# Minibinder substitutions against protein-glutamate methylesterase

The target is protein-glutamate methylesterase from Pseudomonadota.

Target sequence: MTRPAAIVLGCSAGGPEALKTVLGGLDQHLSQAVLVCCHTGSETVELLCELLARASRLPVIEAAEREAVRGGTVQVAPAGYHLLVEGDLHFTLSTDPRVNLARPSIDVLFASAAAAWRHALVGVVLSGANADGAGGLRELRRLGGCAIVQSPDSALASAMPQAALDRAGADHCVPLDAIAPLLNQLCLP

Starting binder sequence: METSREALRKILLEAIKDEDDPDVKSFAIFRGRFVFRRRRDFELLRRFSEAAKGNTLEELLAAVER

Structure prediction before any mutation:
């Protein structure tokens, strides 16, 4: 696999804890952009970003309309909008209808990022209680990206990783605590 | 390079094969809209967005093939 330029992660129920584990294990020297879509019941992601920033060696910020994708940074999809990666590697926030009953939708992030980075993208599906992300991970793989799925038996909520395995398959299906080491191995020189 | 209509046709054909999943239509509509927007085909984007509100995937495919 060509060394990735970006990592996209998707989750819902059990997601904040899974994200802490993954982001906490990422090497501070990663140059890759790290983009996160986590379904929350909150009207904002400010608290999620604060939680993740305490675990992450990389800066964690909320993604914003028309801002550039930043390497070596974790950018989190805002509540209430789909986060799209454009071909010029800037974000669009969209109020288009929900996908998989979700906005932000993991499918939307994964599919738009896959179109932008193709084989230079790693997609990661973590703990969650619905099937969002499965279609986007399948599209990501079809465009040459690498798919990592948290093993369902290591997930607080297994429905999301299981749906991803069923519909997209995975290049790696590993327990939660093995995901960050794997990402470091794929991404570091 | 394929046209926007060709890309949409492929998206709709793929979605129809998975149509038993109720989420398939919403993702297929997103993918189609995304193709048109990325290629700046704004007339097709508007027409497809309107057509998607009241038509099945099969009806949308038939419209693309005309």
């Amino acid at each position: 696999m060509t060394r990735p330029a970006a990592i996209v992660l998707g989750c819902s129920a059990g997601g904040p804890e899974a994200l802490k584990t993954v982001l906490g294990g990422l090497d501070q020297h990663l140059s890759q952009a790290v983009l996160v879509c986590c379904h929350t019941g909150s009207e904002t992601v400010e608290l999620l970003c604060e939680l993740l920033a305490r675990a992450s060696r990389l800066p964690v910020i909320e993604a914003a309309e028309r801002e550039a994708v930043r390497g070596g940074t974790v950018q989190v999809a805002p509540a209430g909008y789909h986060l799209l990666v454009e071909g010029d590697l800037h974000f669009t926030l969209s109020t288009d209808p929900r996908v998989n009953l979700a906005r932000p939708s993991i499918d939307v992030l994964f599919a738009s990022a896959a179109a932008a980075w193709r084989h230079a993208l790693v997609g990661v599906v973590l703990s969650g209680a619905n099937a969002d992300g499965a279609g986007g991970l399948r599209e990501l793989r079809r465009l040459g990206g690498c798919a990592i799925v948290q093993s369902p038996d290591s997930a607080l909520a297994s429905a999301m990783p299981q749906a991803a395995l069923d519909r997209a398959g995975a290049d790696h299906c590993v327990p939660l605590d093995a995901i960050a080491p794997l990402l470091n191995q794929l991404c570091l020189p | 390079m394929e046209t926007s209509r060709e890309a949409l046709r492929k998206i709709l054909l793929e979605a129809i094969k998975d149509e038993d999943d109720p989420d398939v239509k919403s993702f297929a509509i997103f993918r189609g809209r995304f193709v048109f927007r990325r290629r700046r085909d704004f007339e097709l984007l508007r027409r497809f967005s309107e057509a998607a509100k009241g038509n099945t995937l099969e009806e949308l495919l038939a419209a693309v093939e005309r």

Every structure and binding effect described here is a computed prediction, not a measurement.

## Mutant 1: S26A

Should the S26A mutant be expected to bind better or worse than the starting design?

Result: Worse, by prediction, so the starting design remains the running best. S26, in binder helix 2, hydrogen-bonds to the backbone of target N100. Alanine has no hydroxyl and only grazes target R98 and V99. The lost bond probably explains the decline, despite a new contact between binder R38 and target G87.

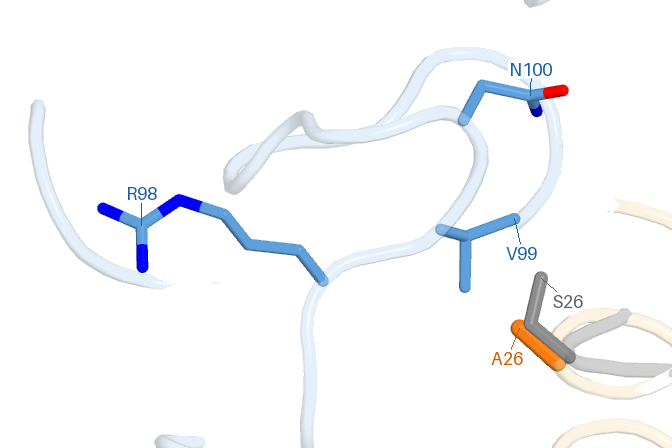
S26A is shown with the old side chain in gray, the new one in orange, and target R98, V99 and N100 in blue. Each close-up shows one of several predicted models, with close polar atoms joined by dashes; the text counts only contacts that most of the models share.

## Mutant 2: D23G+R31L+L60I+A62E

Relative to the running best, is D23G+R31L+L60I+A62E predicted to bind more tightly or more loosely?

Result: More tightly in the model, and all four substitutions are carried forward. In binder helix 2, R31 forms a salt bridge with target E139 but also sits near the positive target R142. Leucine rests against E139 without that repulsion, which may help. Glycine at binder position 23 gives up most of the aspartate's contact with target N100, while positions 60 and 62, in helix 4, make no lasting target contact. No one substitution can be given the credit.

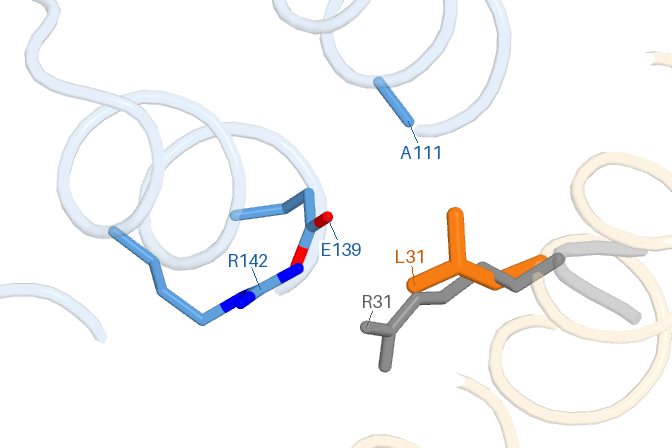
R31L is shown with target A111, E139 and R142.

## Mutant 3: R33Y

Does R33Y hurt predicted binding?

Result: Yes, predicted binding suffers greatly, and R33 stays. This arginine in binder helix 2 lies at the edge of contact with target D96, its salt-bridge partner in the starting design. Tyrosine finds no stable partner. Lost charge attraction may contribute, though so light a contact hardly explains so large a drop.

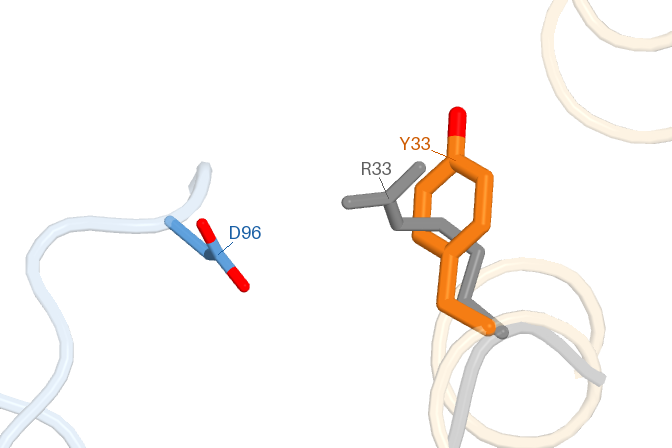
R33Y is shown with target D96.

## Mutant 4: P22E+V24A+F30I+L31F

Is the modelled interaction likely to be reinforced by P22E+V24A+F30I+L31F?

Result: No, it is predicted to be severely undermined, and the running best stands. All four positions are in binder helix 2. Beforehand, F30 lies against the hydrophobic target residues L84, V99 and V108, L31 meets target E139, and P22 and V24 brush target N100 and R167, respectively. The mutant cannot be placed reliably on the target, so its contacts are unknown. Losing the F30 ring is one plausible cause.

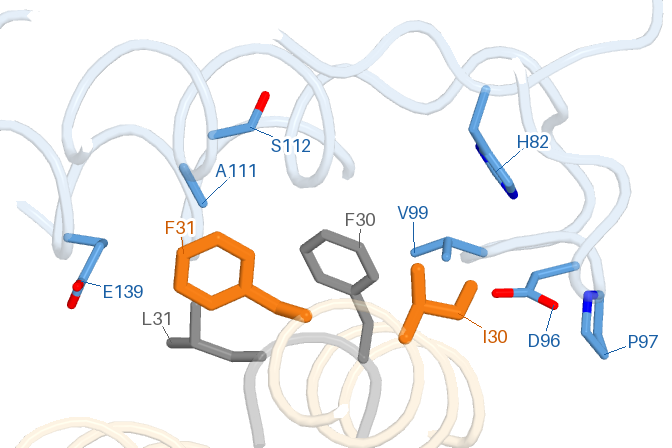
F30I+L31F is shown with target H82, D96, P97, V99, A111, S112 and E139.

## Mutant 5: D18Y+V24A

Should D18Y+V24A be expected to bind worse than the running best?

Result: No, it is expected to bind better, and it becomes the running best. In a binder loop, the salt bridge from D18 to target R138 gives way to a tyrosine lying against target R167. Aromatic rings pair well with arginine's flat charged group, which may repay the loss. In helix 2, the light contact of binder position 24 moves from target R167 to N100. Binder E14 also settles against target R138, and binder K17 comes near it. The effects of the two substitutions cannot be separated.

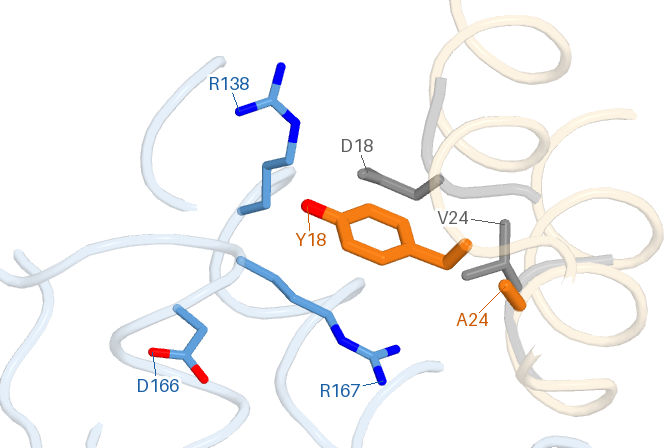
D18Y+V24A is shown with target R138, D166 and R167.

## Mutant 6: E14S+F27I

Is E14S+F27I modelled as a tighter or a looser binder than the running best?

Result: Far looser, by prediction, so neither substitution is kept. E14, in binder helix 1, forms a salt bridge with target R138, while F27, in helix 2, nestles among target V99, D107, A111, G135 and G136. The mutant yields no trustworthy bound structure. Serine lacks the charge and isoleucine the broad ring, so either could be responsible.

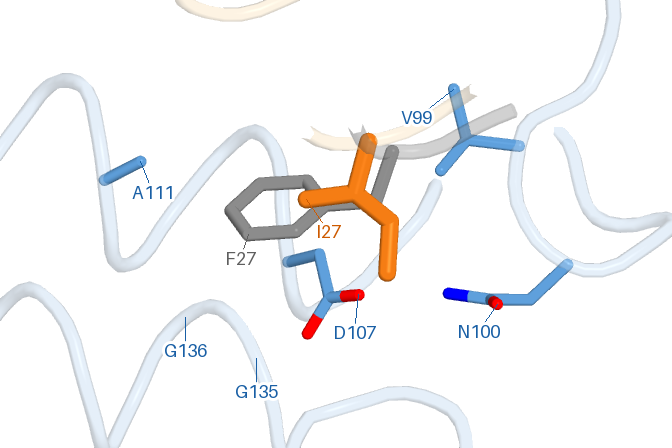
F27I is shown with target V99, N100, D107, A111, G135 and G136.

## Mutant 7: K17Q

Does K17Q harm binding in the model?

Result: Yes, computed binding weakens, and K17 is retained. This lysine in binder helix 1 sits near target R138, another positive residue, whereas glutamine makes no persistent contact. Removing a like charge would ordinarily seem helpful, so the contacts do not explain this outcome.

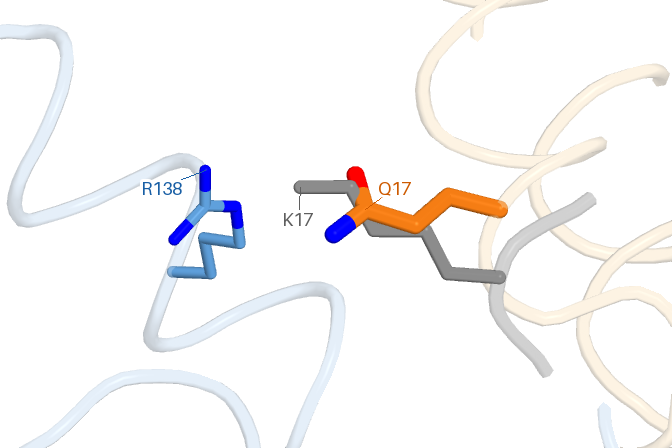
K17Q is shown with target R138.

## Mutant 8: F30V+R37H

Is F30V+R37H likely to strengthen the predicted interaction?

Result: No, the predicted interaction is much weaker, and the running best is unchanged. In binder helix 2, F30 covers target L84, V99 and V108, while R37 only skims target E86. The mutant's position on the target is uncertain. Valine may be too short to cover the hydrophobic patch, although R37H could also contribute.

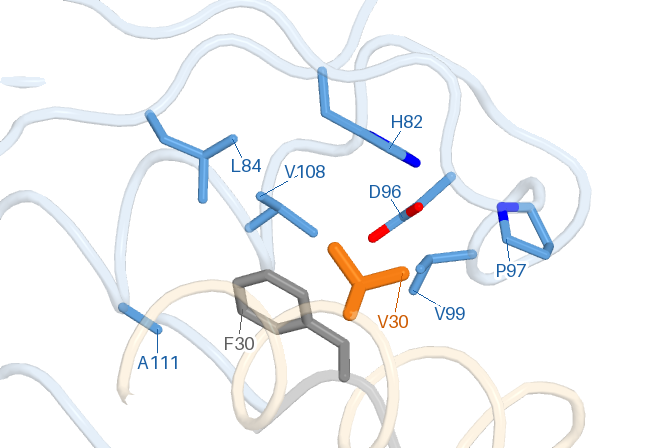
F30V is shown with target H82, L84, D96, P97, V99, V108 and A111.

## Mutant 9: K17G+A24M+F27M+R37Q

Would K17G+A24M+F27M+R37Q be expected to bind less well than the running best?

Result: Yes, far less well in the prediction, and it is set aside. No dependable binding arrangement emerges. Flexible methionine may be a poor substitute for the binder's F27 ring against target V99, D107, A111, G135 and G136, and glycine at position 17 may destabilize helix 1. Binder A24 and R37 have only marginal contacts to lose, but their substitutions cannot be ruled out as causes.

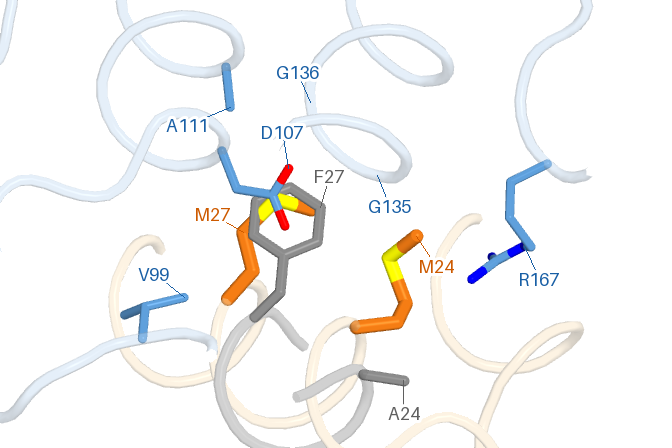
A24M+F27M is shown with target V99, D107, A111, G135, G136 and R167.

## Mutant 10: F34H

Compared with the running best, does F34H tighten or loosen predicted binding?

Result: It loosens predicted binding, so F34 stays. From binder helix 2, phenylalanine spans target L84, S112 and A115. Histidine keeps only S112, although binder R38 now leans on A115. The smaller, more polar ring seems less suited to the nonpolar leucine and alanine.

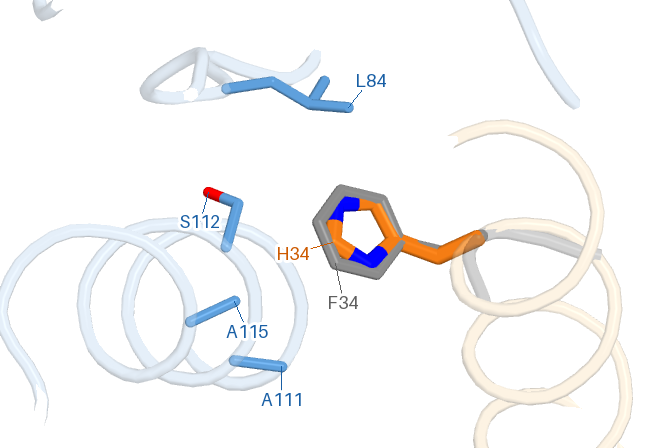
F34H is shown with target L84, A111, S112 and A115.

## Mutant 11: T3S+I11L+F34N+V35L

Does T3S+I11L+F34N+V35L hurt computed binding?

Result: Yes, computed binding falls sharply, and none of these substitutions is kept. Asparagine at binder position 34 scarcely reaches target L84 and S112 and loses A115. Binder positions 3, 11 and 35 have no regular target contact before or after. Elsewhere, binder Y18 gains a hydrogen bond to target R138, and binder R33 a salt bridge to target D96, without rescuing the mutant. Lost hydrophobic contact would fit the F34H result, though the other substitutions might affect the fold.

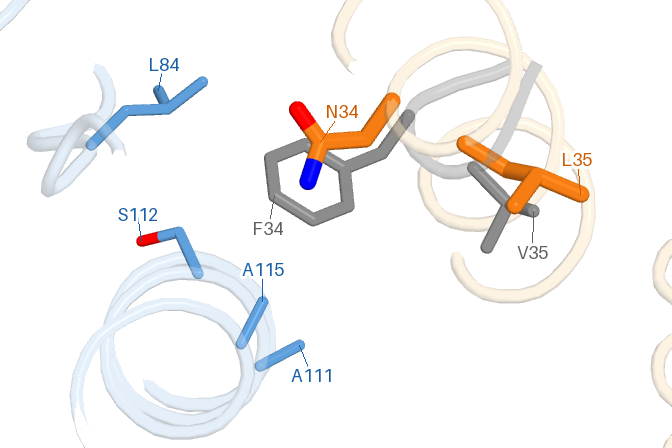
F34N+V35L is shown with target L84, A111, S112 and A115.

## Mutant 12: F36L

Is the computed interaction likely to be reinforced by F36L?

Result: Yes, it is predicted to be reinforced, and F36L joins the running best. Neither side chain at this position in binder helix 2 makes sustained contact with the target, so the contacts offer no explanation. An effect on the binder's own packing is possible.

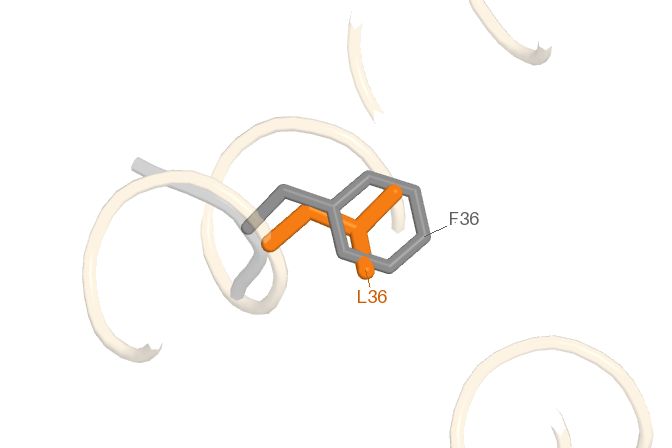
F36L is shown with no target residue near enough to be drawn.

## Mutant 13: Y18D+G23D+A24V+R38Q

Should Y18D+G23D+A24V+R38Q bind worse than the running best, according to the model?

Result: Yes, it is modelled as far worse, and the running best holds. Three substitutions restore starting residues: binder D18 loses the tyrosine's contact with target R167 and only grazes R138, D23 again rests on target N100, and V24 brushes R167. In binder helix 2, R38Q swaps faint contacts with target V85, G87 and A115 for faint ones with E86 and G87, and binder R37 gains a salt bridge to E86. Undoing D18Y+V24A probably accounts for part of the decline.

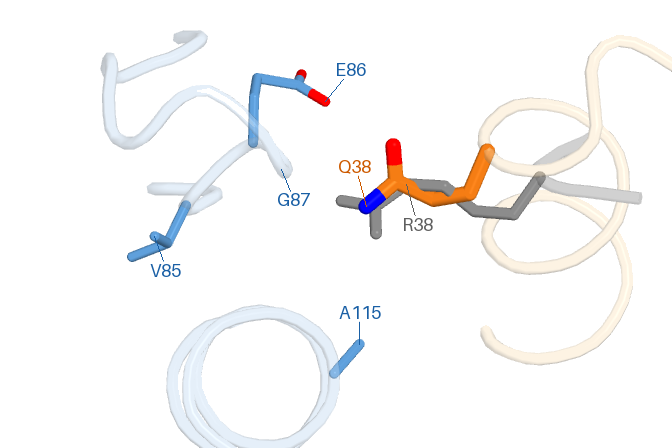
R38Q is shown with target V85, E86, G87 and A115.

## Mutant 14: E14F+K17Q+F27L+F30L

Relative to the running best, is E14F+K17Q+F27L+F30L predicted to be a tighter or a looser binder?

Result: Much looser in the model, so it is dropped. Binder F14 lies along target R138, E139 and R142 but cannot form the glutamate's salt bridge, and Q17 has no stable partner. L27 meets only target D107 and V108, while L30 keeps V108 and trades target L84 for H82 and D96. The whole binder shifts: its Y18 and D21 move from target R167 to R138, and its S26 loses the bond to target N100. Smaller side chains at 27 and 30 may seat the helix less well, though K17Q is unfavorable even alone.

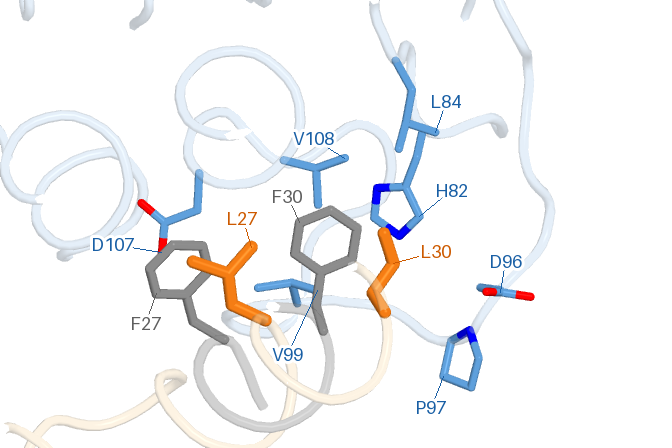
F27L+F30L is shown with target H82, L84, D96, P97, V99, D107 and V108.

## Mutant 15: S26L+F27Y

Does S26L+F27Y impair predicted binding?

Result: Yes, the predicted loss is large, and both substitutions are discarded. Binder L26 contacts target R98, N100 and L101 but lacks serine's hydrogen bond. Binder Y27 gains a hydrogen bond to the backbone of target G135 and stays against D107, yet loses V99, A111 and G136. Accommodating the hydroxyl may pull the ring off that nonpolar surface, and S26A suggests that losing the serine also matters.

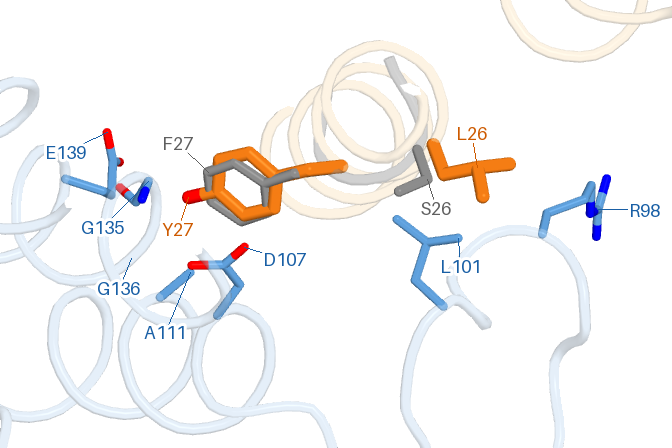
S26L+F27Y is shown with target R98, L101, D107, A111, G135, G136 and E139.

## Mutant 16: Y18D+G23D+F34N+T56S

Is Y18D+G23D+F34N+T56S likely to reinforce the modelled interaction?

Result: No, the modelled interaction is greatly undermined, and the running best stays. The mutant has no reliable placement on the target. It removes the binder's Y18 ring from target R167 and its F34 ring from target L84, S112 and A115, both plausible costs. Beforehand, binder G23 only skims target N100 and the loop residue T56 has no lasting contact, but no individual effect is isolated.

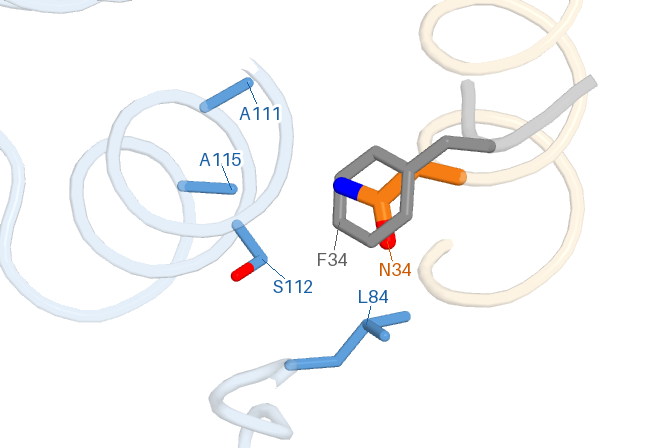
F34N is shown with target L84, A111, S112 and A115.

## The overall best design

Mutant 12 is the best design, carrying D18Y+D23G+V24A+R31L+F36L+L60I+A62E. It is predicted to bind far better than the starting design, and its interface is modelled with confidence.

Final binder sequence: METSREALRKILLEAIKYEDDPGAKSFAIFLGRFVLRRRRDFELLRRFSEAAKGNTLEEILEAVER

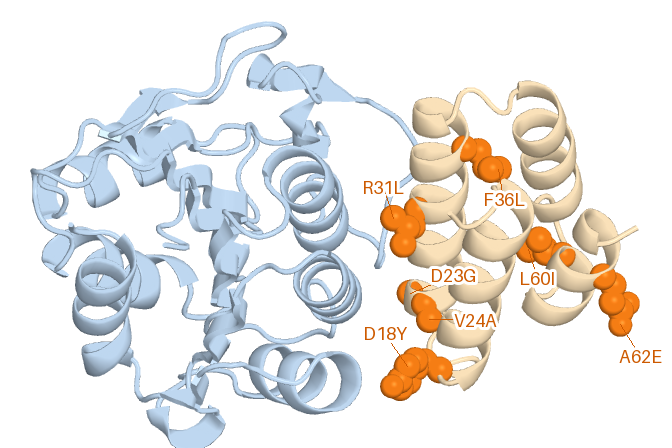
The whole final complex is shown with the target in pale blue, the binder in pale orange, and side chains that differ from the start as orange spheres.

## What this target wants from a binder

The predictions favor three phenylalanines along binder helix 2: F27 against target V99, D107, A111, G135 and G136, F30 against L84 and V108, and F34 against L84, S112 and A115. Every mutant that replaces one fares worse, although only position 34 is tested alone. Beside them, serine is favored at binder position 26, where it hydrogen-bonds to the backbone of target N100.

Around the target's arginines, the best model pairs acidic binder E14 with R138, and acidic D21 and aromatic Y18 with R167. It also has small residues at binder positions 23 and 24 and an uncharged leucine at 31, though these and Y18 are supported only in combination. Single substitutions favor binder K17, R33 and L36, for reasons the contacts do not fully reveal.

The predictions argue against making the three phenylalanines smaller or more polar, removing the S26 hydroxyl, or assuming that a residue with little target contact is free to change.